# Designing a nanobody against an ABM domain-containing protein

The target is an ABM domain-containing protein from Pseudomonadota.

Target sequence, possibly one domain of the protein: MFLLLAELNAAPSATREVENILKGLVEVARSESGNLAYAVHRQQESATAFVLYELYRDRAACNEHLASTPVQQALKRFEHLLAAPPRIVFCDTVAAAGVG

Starting nanobody, numbered sequentially along the chain: QVQLVESGGGLVQAGDSLRLACAASGIYFSWYAMGWFRQAPGKEREYIARISYNGRSTYYADSVKGRYTISRDNAKNTAYLQMNSLKPEDTANYYCAAIFGETESDDEDNYAYWGQGTQVTVSS

Predicted complex (target, then binder):
């Protein structure tokens, strides 16, 4: 499996809007056969920070998601809502339980 | 539709300089790190340089360090590779590629978008 782990930092006035956009992406992920999990989290220590856990069957499925129209439209909106581009970590799964 | 288009390749003499450009469209360029790769005939593709989304961090492979300079102009959606003191060994097809976000990766499989390449030939 292939993990995309992302950290997003909303501008203080934009946190609610960023959260709503991310909830919409969760719904998009429900229709993607290559997505195994898509979870949006609020960091407990920050009012503006989100952590995304995105698990895919493979790297190709992750790349298809990132190139998709809903994601590209979200990134355009984020340009004016986030303080900086998301920090992204790509991971190959070594072992897992409770997924798939 | 995302496109990366390389330009500036050609035939030059050993010791010459050349500047490649990579023009991007269909992405929010200032949110992508840009990489340059090359592939010589009969060889594996080589990762040679990377520049962060804001231009503040760069990487160079040892084979090109000190001779190549990567840069970007976010207002023009373009990345550049200045190649100085060219050698016949630098003969290759040169590709630009884009990777989303603040990430550092030398794994070509993590790059989402690729150009079609521009040929650089250095004669002795």
């Amino acid at each position: 499996m292939f993990l995309l782990l992302a950290e997003l930092n909303a501008a203080p006035s934009a946190t609610r809007e960023v959260e709503n956009i991310l909830k919409g992406l969760v719904e998009v992920a429900r229709s993607e056969s290559g997505n195994l999990a898509y979870a949006v989290h609020r960091q407990q220590e920050s009012a503006t920070a989100f952590v995304l856990y995105e698990l895919y069957r493979d790297r190709a499925a992750c790349n298809e998601h990132l190139a998709s129209t809903p994601v590209q439209q979200a990134l355009k909106r984020f340009e004016h809502l986030l303080a900086a581009p998301p920090r992204i970590v790509f991971c190959d799964t070594v072992a897992a339980a409770g997924v798939g | 539709q995302v496109q990366l288009v390389e330009s500036g390749g050609g035939l030059v003499q050993a010791g010459d300089s050349l500047r490649l450009a990579c023009a991007a469209s269909g992405i929010y360029f200032s949110w992508y790190a840009m990489g340059w790769f090359r592939q010589a005939p009969g060889k594996e593709r080589e990762y040679i340089a990377r520049i962060s989304y804001n231009g503040r961090s760069t990487y160079y492979a040892d084979s090109v360090k000190g001779r190549y300079t990567i840069s970007r102009d976010n207002a023009k959606n373009t990345a550049y590779l200045q190649m100085n003191s060219l050698k016949p060994e630098d003969t290759a097809n040169y590709y630009c590629a884009a990777i989303f976000g603040e990430t550092e990766s030398d794994d070509e499989d993590n790059y989402a978008y690729w150009g079609q390449g521009t040929q650089v030939t250095v004669s002795s």

All structures and binding changes are computed rather than measured, with outcomes reflecting how a structure prediction model rates each mutant's interface.

## 1. Trp31Ile + Asn110Tyr

Problem: How does the binder fare with Trp31Ile + Asn110Tyr, in its CDR1 and CDR3 loops respectively?

Solution: Predicted binding is reduced, so the starting design remains the incumbent, the best so far. Binder Trp31 lay against target Phe78, Glu79, Leu82, Pro85 and Pro86, while binder Asn110 hydrogen-bonded to target Arg59 and touched Phe90. The mutant cannot be placed reliably, and either mutation could be responsible.

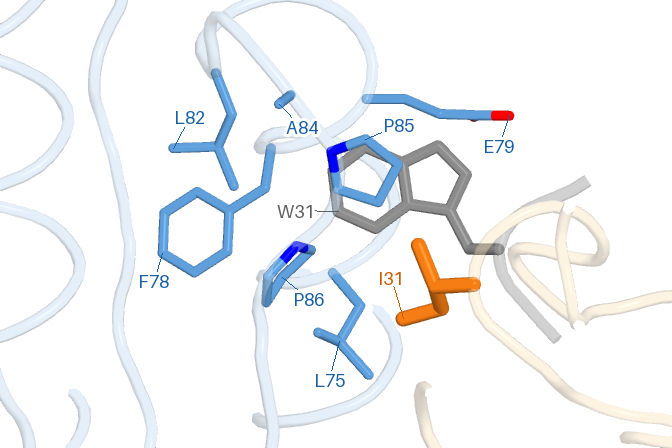
Trp31Ile near target Phe78, Leu82 and Pro85, with the old side chain gray, the new one orange and target residues blue. In every panel, a dashed line is a polar contact in that particular model; only those that persist from model to model count as bonds in the text.

## 2. Tyr32Arg + Tyr113Val

Problem: What follows when Tyr32Arg + Tyr113Val replaces a tyrosine in both CDR1 and CDR3?

Solution: The mutant comes out far behind in the prediction and is dropped. Binder Tyr32 only grazed target Gln72 and Leu75, and binder Tyr113 rested on target Ala67. These modest contacts do not explain so large a loss, and the mutant's placement is uncertain.

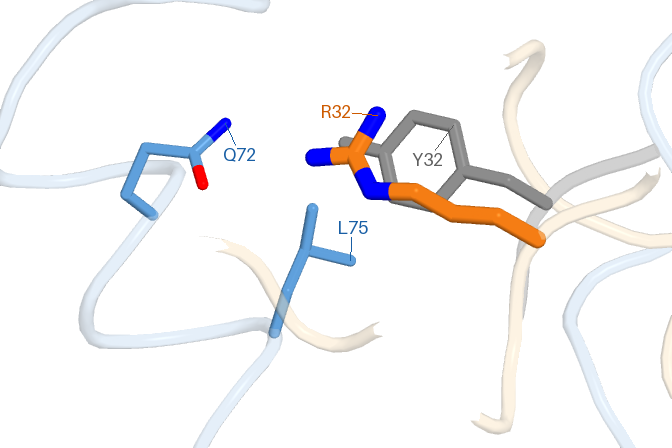
Tyr32Arg beside target Gln72 and Leu75.

## 3. Trp31Asn + Ile99Pro

Problem: What does Trp31Asn + Ile99Pro do, putting an amide in CDR1 and a proline in CDR3?

Solution: The pair is expected to hurt, and the incumbent stays. The binder gives up its broad tryptophan ring and the isoleucine that met target Phe90. Proline might also distort the loop, but no dependable pose emerges and the effects cannot be separated.

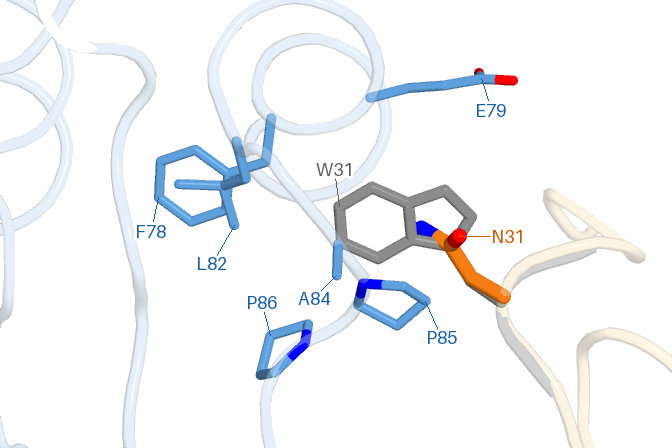
Trp31Asn, overlaid on the incumbent's pose, near target Phe78, Glu79 and Pro85.

## 4. Glu102Gln

Problem: Does neutralizing a CDR3 charge with Glu102Gln matter?

Solution: Predicted binding is essentially unchanged, so glutamate stays. Binder Glu102 made backbone-to-backbone hydrogen bonds with target Pro86 and Ile88, plus a salt bridge to Arg87. Glutamine instead touches target Pro85 and hydrogen-bonds to its backbone, which may compensate.

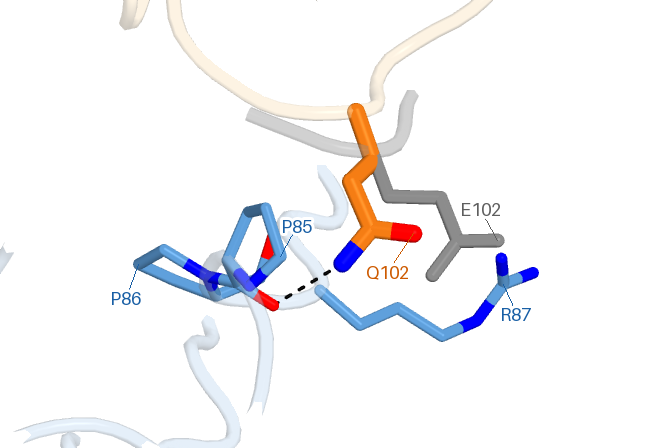
Glu102Gln with target Pro85, Pro86 and Arg87.

## 5. Tyr113Asp

Problem: What if Tyr113Asp swaps a CDR3 ring for a short acid?

Solution: The mutation is computed to be about neutral and is not kept. The contact with target Ala67 disappears, while binder Asp109 gains a backbone hydrogen bond to target Arg59. The tyrosine ring appears dispensable.

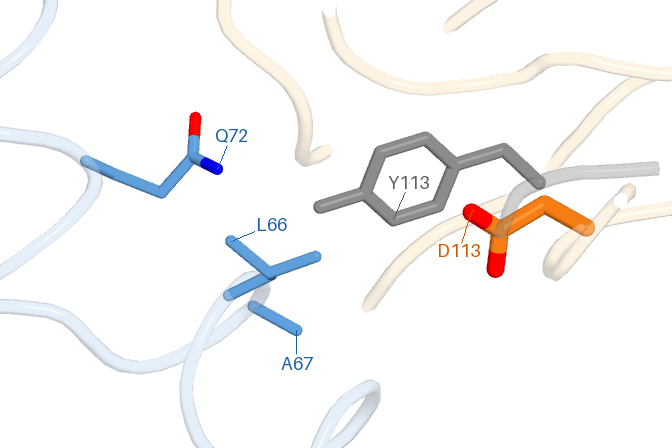
Tyr113Asp near target Leu66, Ala67 and Gln72.

## 6. Thr103Glu

Problem: How does CDR3 respond to the longer, charged side chain of Thr103Glu?

Solution: The mutant scores below the incumbent and is set aside. Binder Thr103 hydrogen-bonded to the backbone of target Ile88, in a strand. Glutamate lacks threonine's hydroxyl and may fit poorly so close to the strand, though there is no trustworthy pose to confirm this.

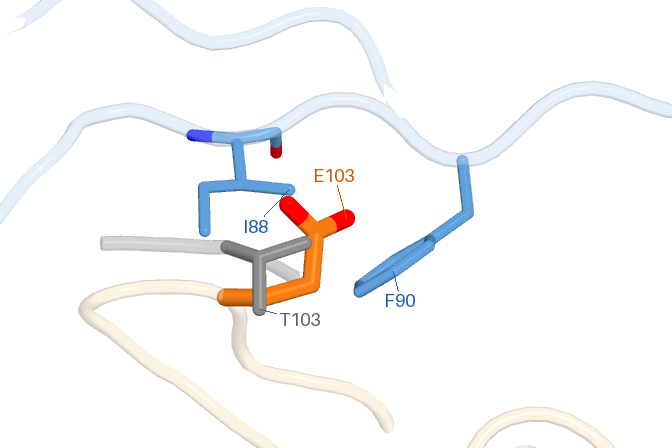
Thr103Glu beside target Ile88 and Phe90.

## 7. Asp109Leu

Problem: What is the effect of turning a CDR3 acid hydrophobic with Asp109Leu?

Solution: The prediction is roughly level, leaving the incumbent in place. Binder Asp109 lay against target Arg59 and formed a salt bridge with it. Leucine instead makes a backbone hydrogen bond to target Asn63, and binder Trp31 picks up target Ala84. The salt bridge seems replaceable.

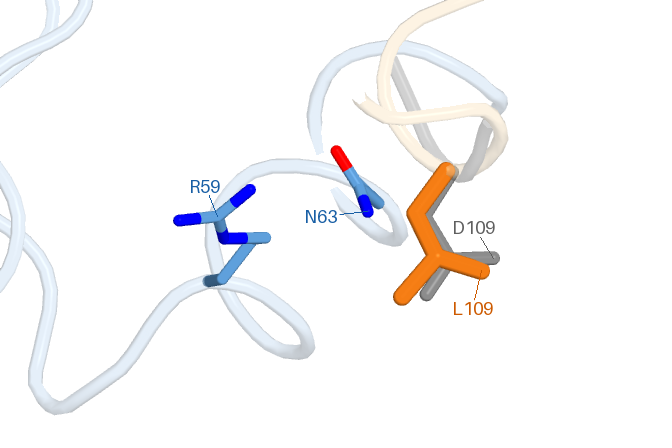
Asp109Leu near target Arg59 and Asn63, with the old binder overlaid on the new pose.

## 8. Ile99Thr

Problem: Ile99Thr keeps a branched side chain in CDR3 but makes it smaller and polar. What happens?

Solution: The mutation is computed to be unfavorable, so isoleucine stays. Binder Ile99 touched target Phe90, and its hydrocarbon may suit that ring or support the loop's shape. The mutant's position is too uncertain to tell which.

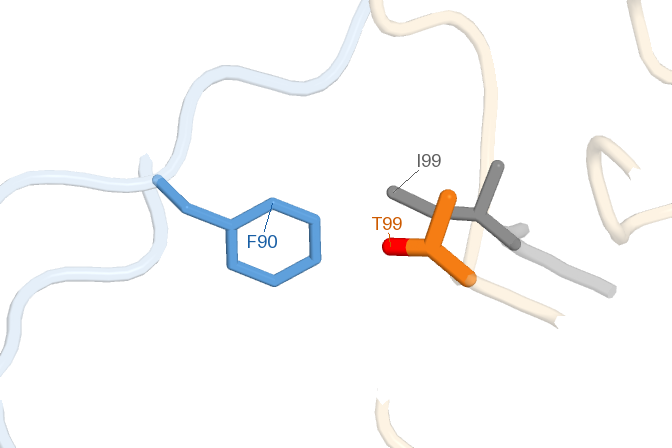
Ile99Thr next to target Phe90.

## 9. Trp31Val + Thr103Ser

Problem: Where does Trp31Val + Thr103Ser, shrinking side chains in CDR1 and CDR3, leave the binder?

Solution: Predicted binding is greatly reduced, and neither mutation is kept. Serine retains a hydroxyl that could bond to target Ile88, whereas valine cannot span the tryptophan's patch. That points toward binder position 31, but only tentatively for a double mutant with no settled pose.

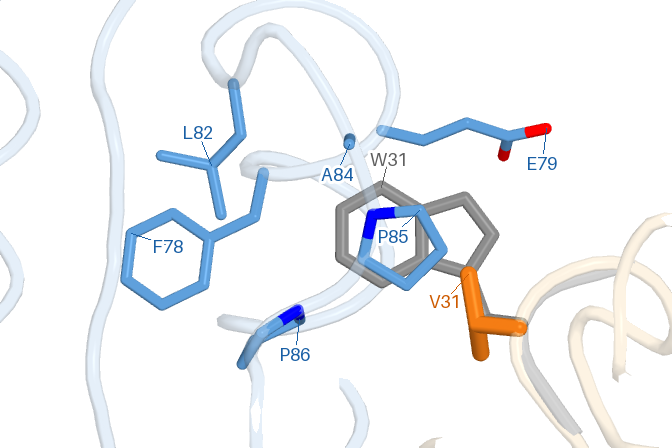
Trp31Val, overlaid on the incumbent's pose, near target Phe78, Leu82 and Pro86.

## 10. Tyr113Phe

Problem: Does removing a CDR3 hydroxyl with Tyr113Phe make a difference?

Solution: The mutant scores about even with the incumbent, which stays. Phenylalanine preserves the contact with target Ala67, and binder Trp31 adds target Ala84. With aspartate also tolerated, binder position 113 looks permissive.

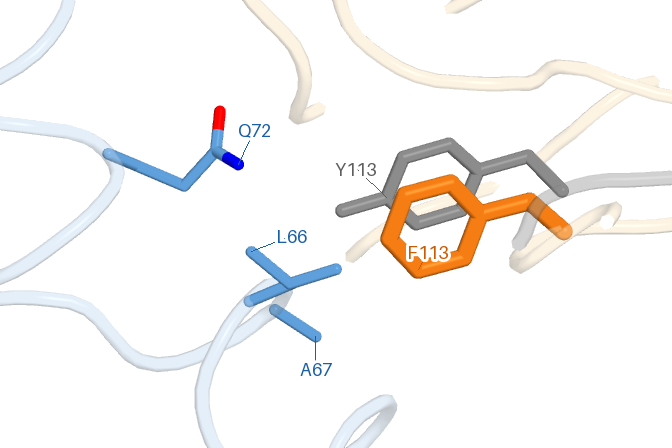
Tyr113Phe with target Leu66, Ala67 and Gln72.

## 11. Asp109Asn

Problem: What comes of Asp109Asn, which removes a CDR3 charge while keeping the size?

Solution: Predicted binding is about the same, and the mutation is not adopted. Asparagine still leans on target Arg59 without the salt bridge, and binder Trp31 again reaches target Ala84. As leucine suggested, this position does not seem to need a charge.

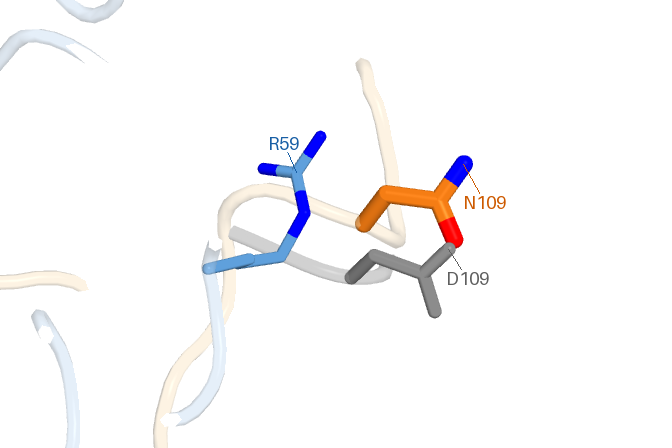
Asp109Asn beside target Arg59.

## 12. Ser30Thr + Phe100Ser

Problem: How does Ser30Thr + Phe100Ser do, adding a methyl in CDR1 and removing a ring in CDR3?

Solution: The pair is expected to hurt badly and is discarded. Binder Ser30 merely brushed target Pro85, but binder Phe100 sat against the hydrophobic target residues Leu75, Pro86 and Ile88. Losing that ring is the likelier cause, although it is not tested alone and the mutant has no reliable placement.

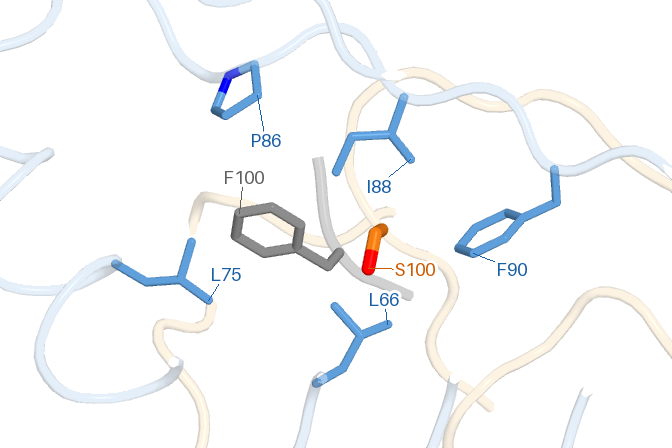
Phe100Ser among target Leu75, Pro86 and Ile88.

## 13. Phe100Tyr

Problem: What if the same CDR3 ring receives a hydroxyl through Phe100Tyr?

Solution: Predicted binding is improved, and this mutant becomes the incumbent. Tyrosine keeps the contacts with target Leu75 and Pro86 but leaves Ile88, while binder Trp31 gains target Ala84. That gain also appeared in neutral mutants, so the contacts do not fully explain the improvement.

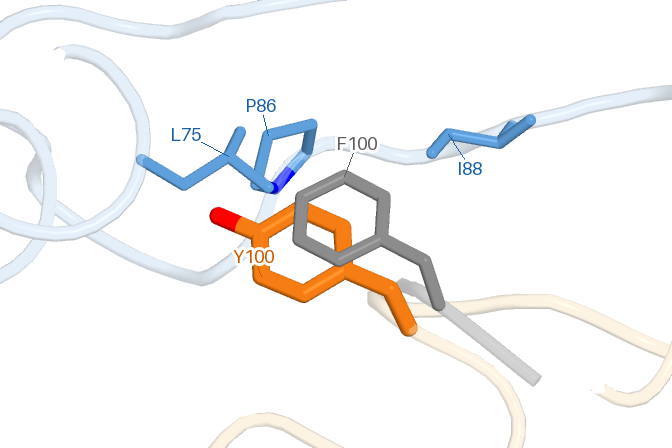
Phe100Tyr with target Leu75, Pro86 and Ile88.

## 14. Asp109Phe

Problem: With binder Tyr100 in place, what does Asp109Phe do in CDR3?

Solution: It comes out ahead in the prediction and is carried forward. In the incumbent, binder Asp109 touched target Arg59 without a salt bridge, and phenylalanine meets the same helix residue. Aromatic rings often pair well with arginine, which could explain why leucine and asparagine brought no gain, though they were tried on the starting design.

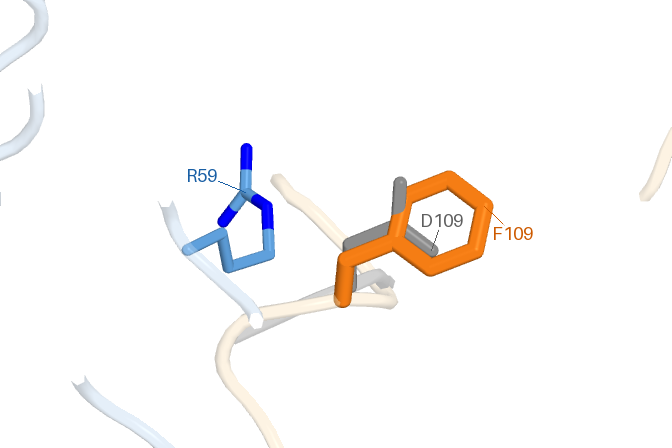
Asp109Phe next to target Arg59.

## 15. Ser105Asp

Problem: Does adding an acid to CDR3 with Ser105Asp change anything?

Solution: The mutation is computed to be unfavorable, so serine stays. Binder Ser105 had no lasting target contact, whereas aspartate reaches target Phe90. Binder Thr103 loses its packing against target Ile88 and Phe90, gaining a hydrogen bond to the Ile88 backbone. Trading that packing for a charge beside a nonpolar ring may be the cost.

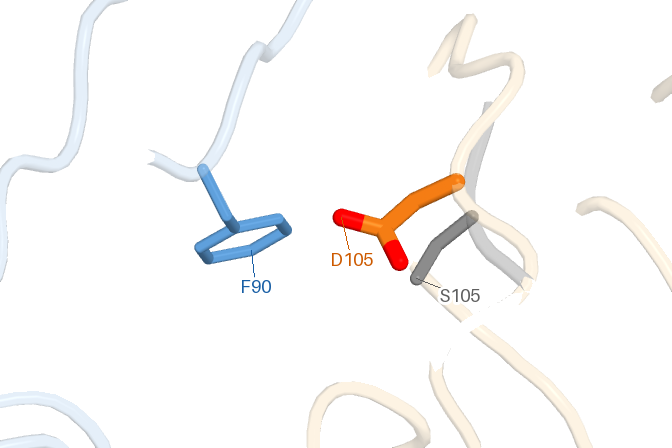
Ser105Asp beside target Phe90.

## 16. Tyr100Trp

Problem: How does a larger CDR3 ring, Tyr100Trp, compare?

Solution: It scores far below the incumbent, and tyrosine is retained. Tryptophan keeps target Leu75 and Pro86, adds Leu66, Ile88 and Phe90, and hydrogen-bonds to the Pro86 backbone. However, the binder shifts, bringing its Ile27 to target Gln72 and its Tyr28 to target Gln72 and Lys76.

Binder Glu102 loses its backbone bond to target Pro86, and binder Trp31 and Ile99 leave target Ala84 and Phe90, respectively. The ring is probably too bulky for the earlier arrangement, despite its extra contacts.

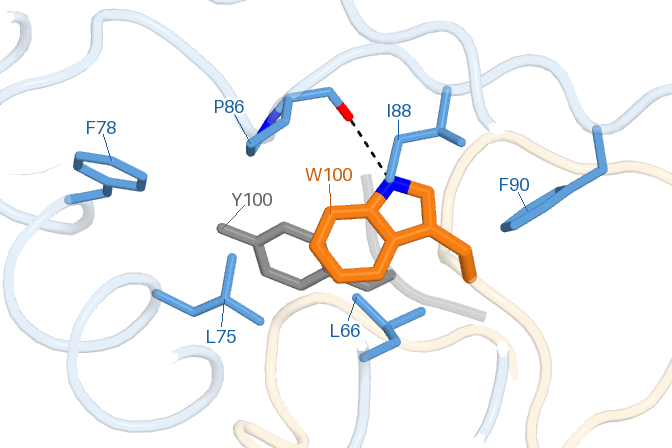
Tyr100Trp among target Leu66, Leu75, Pro86, Ile88 and Phe90.

## 17. Tyr28Thr + Asn110Leu

Problem: What results from Tyr28Thr + Asn110Leu, a smaller residue in CDR1 and a nonpolar one in CDR3?

Solution: The pair is expected to help, and both mutations join the incumbent. Binder Thr28 keeps tyrosine's contact with target Glu79 and adds a hydrogen bond to it. Binder Leu110 gives up asparagine's hydrogen bond to target Arg59 but nestles against Phe2 and Arg59 as well as Phe90.

Elsewhere, binder Tyr100 hydrogen-bonds to the backbone of target Leu75, binder Asp107 settles against target Arg59, and binder Ile99 leaves target Phe90. Both the new polar bonds and the hydrophobic fit may contribute, so neither mutation earns sole credit.

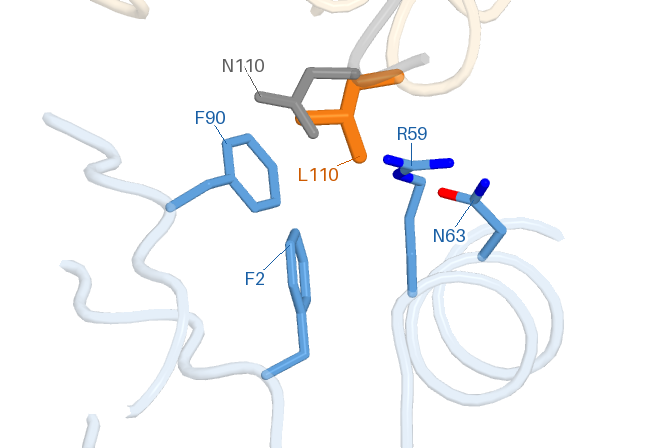
Asn110Leu with target Phe2, Arg59, Asn63 and Phe90.

## 18. Thr28Arg + Ser105Asp

Problem: What happens when Thr28Arg + Ser105Asp puts a positive charge in CDR1 and a negative one in CDR3?

Solution: Predicted binding is sharply reduced, and the incumbent stands. Binder Arg28 still touches target Glu79, now with hydrogen bonds involving backbone atoms. Binder Asp105 forms a salt bridge with target Arg59 and meets Phe90, and binder Gly26 bonds to target Lys76.

Yet binder Trp31 loses target Phe78 and Pro86, and binder Thr103 again trades target Phe90 for a bond to the Ile88 backbone. The polar gains apparently cannot repay the lost packing. Ser105Asp was already unfavorable alone, so arginine's share is unclear.

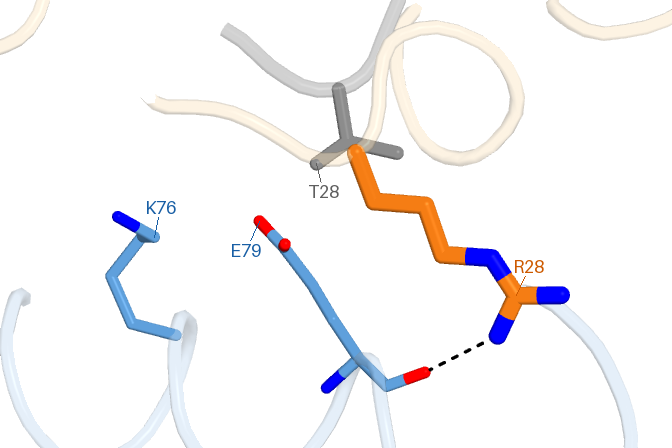
Thr28Arg near target Lys76 and Glu79.

## 19. Trp31Ser

Problem: How does the binder fare with Trp31Ser alone in CDR1?

Solution: It falls far behind in the prediction and is rejected. Tryptophan covered target Phe78, Glu79, Leu82, Ala84, Pro85 and Pro86, while serine reaches only Pro85. Binder Tyr100 loses its bond to target Leu75 and binder Thr103 its packing against target Ile88, although binder Glu102 regains a salt bridge to target Arg87. This single mutation suggests that the large ring anchors the interface.

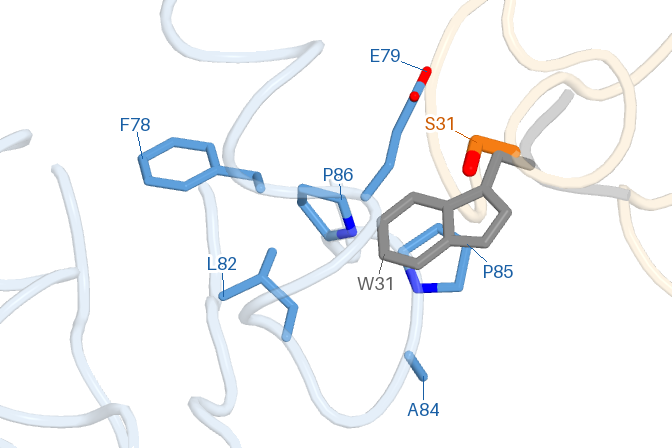
Trp31Ser with target Phe78, Glu79, Leu82, Ala84, Pro85 and Pro86.

## The final design

The best design is Tyr28Thr + Phe100Tyr + Asp109Phe + Asn110Leu. Its predicted binding is far better than the starting nanobody's, and its interface is modelled with confidence.

Final sequence: QVQLVESGGGLVQAGDSLRLACAASGITFSWYAMGWFRQAPGKEREYIARISYNGRSTYYADSVKGRYTISRDNAKNTAYLQMNSLKPEDTANYYCAAIYGETESDDEFLYAYWGQGTQVTVSS

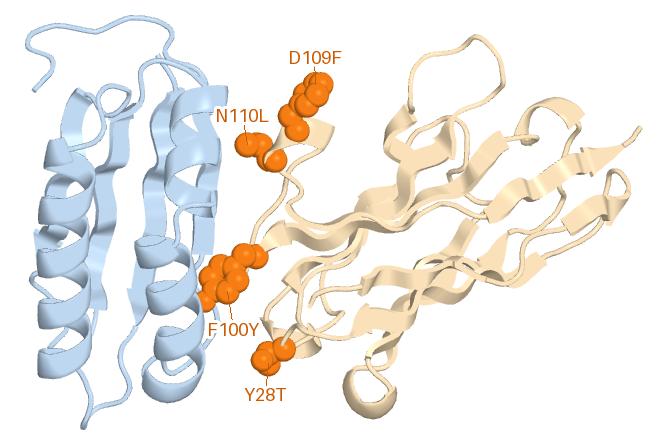
The final complex, with the target pale blue, the binder pale orange and side chains that differ from the start as orange spheres.

## What this target wants from a binder

The predictions favor tryptophan at binder position 31, spread over the target helix and loop from Phe78 to Pro86. At binder position 100, against target Leu75 and Pro86, they prefer tyrosine to phenylalanine and disfavor tryptophan.

Around target Arg59, they favor binder Phe109, with binder Asp107 supplying a salt bridge that is never tested by mutation. Hydrophobic binder Leu110, against target Phe2 and Phe90, is favored jointly with binder Thr28, which hydrogen-bonds to target Glu79. Along target Pro86 to Phe90, binder Glu102 provides backbone hydrogen bonds and binder Thr103 provides compact packing. Glutamine is tolerated at binder position 102, as are aspartate and phenylalanine at 113.

The predictions argue against shrinking binder Trp31, replacing Ile99 with threonine, or placing acids at binder positions 103 and 105. Added contacts are not expected to help when they displace the existing packing and backbone bonds.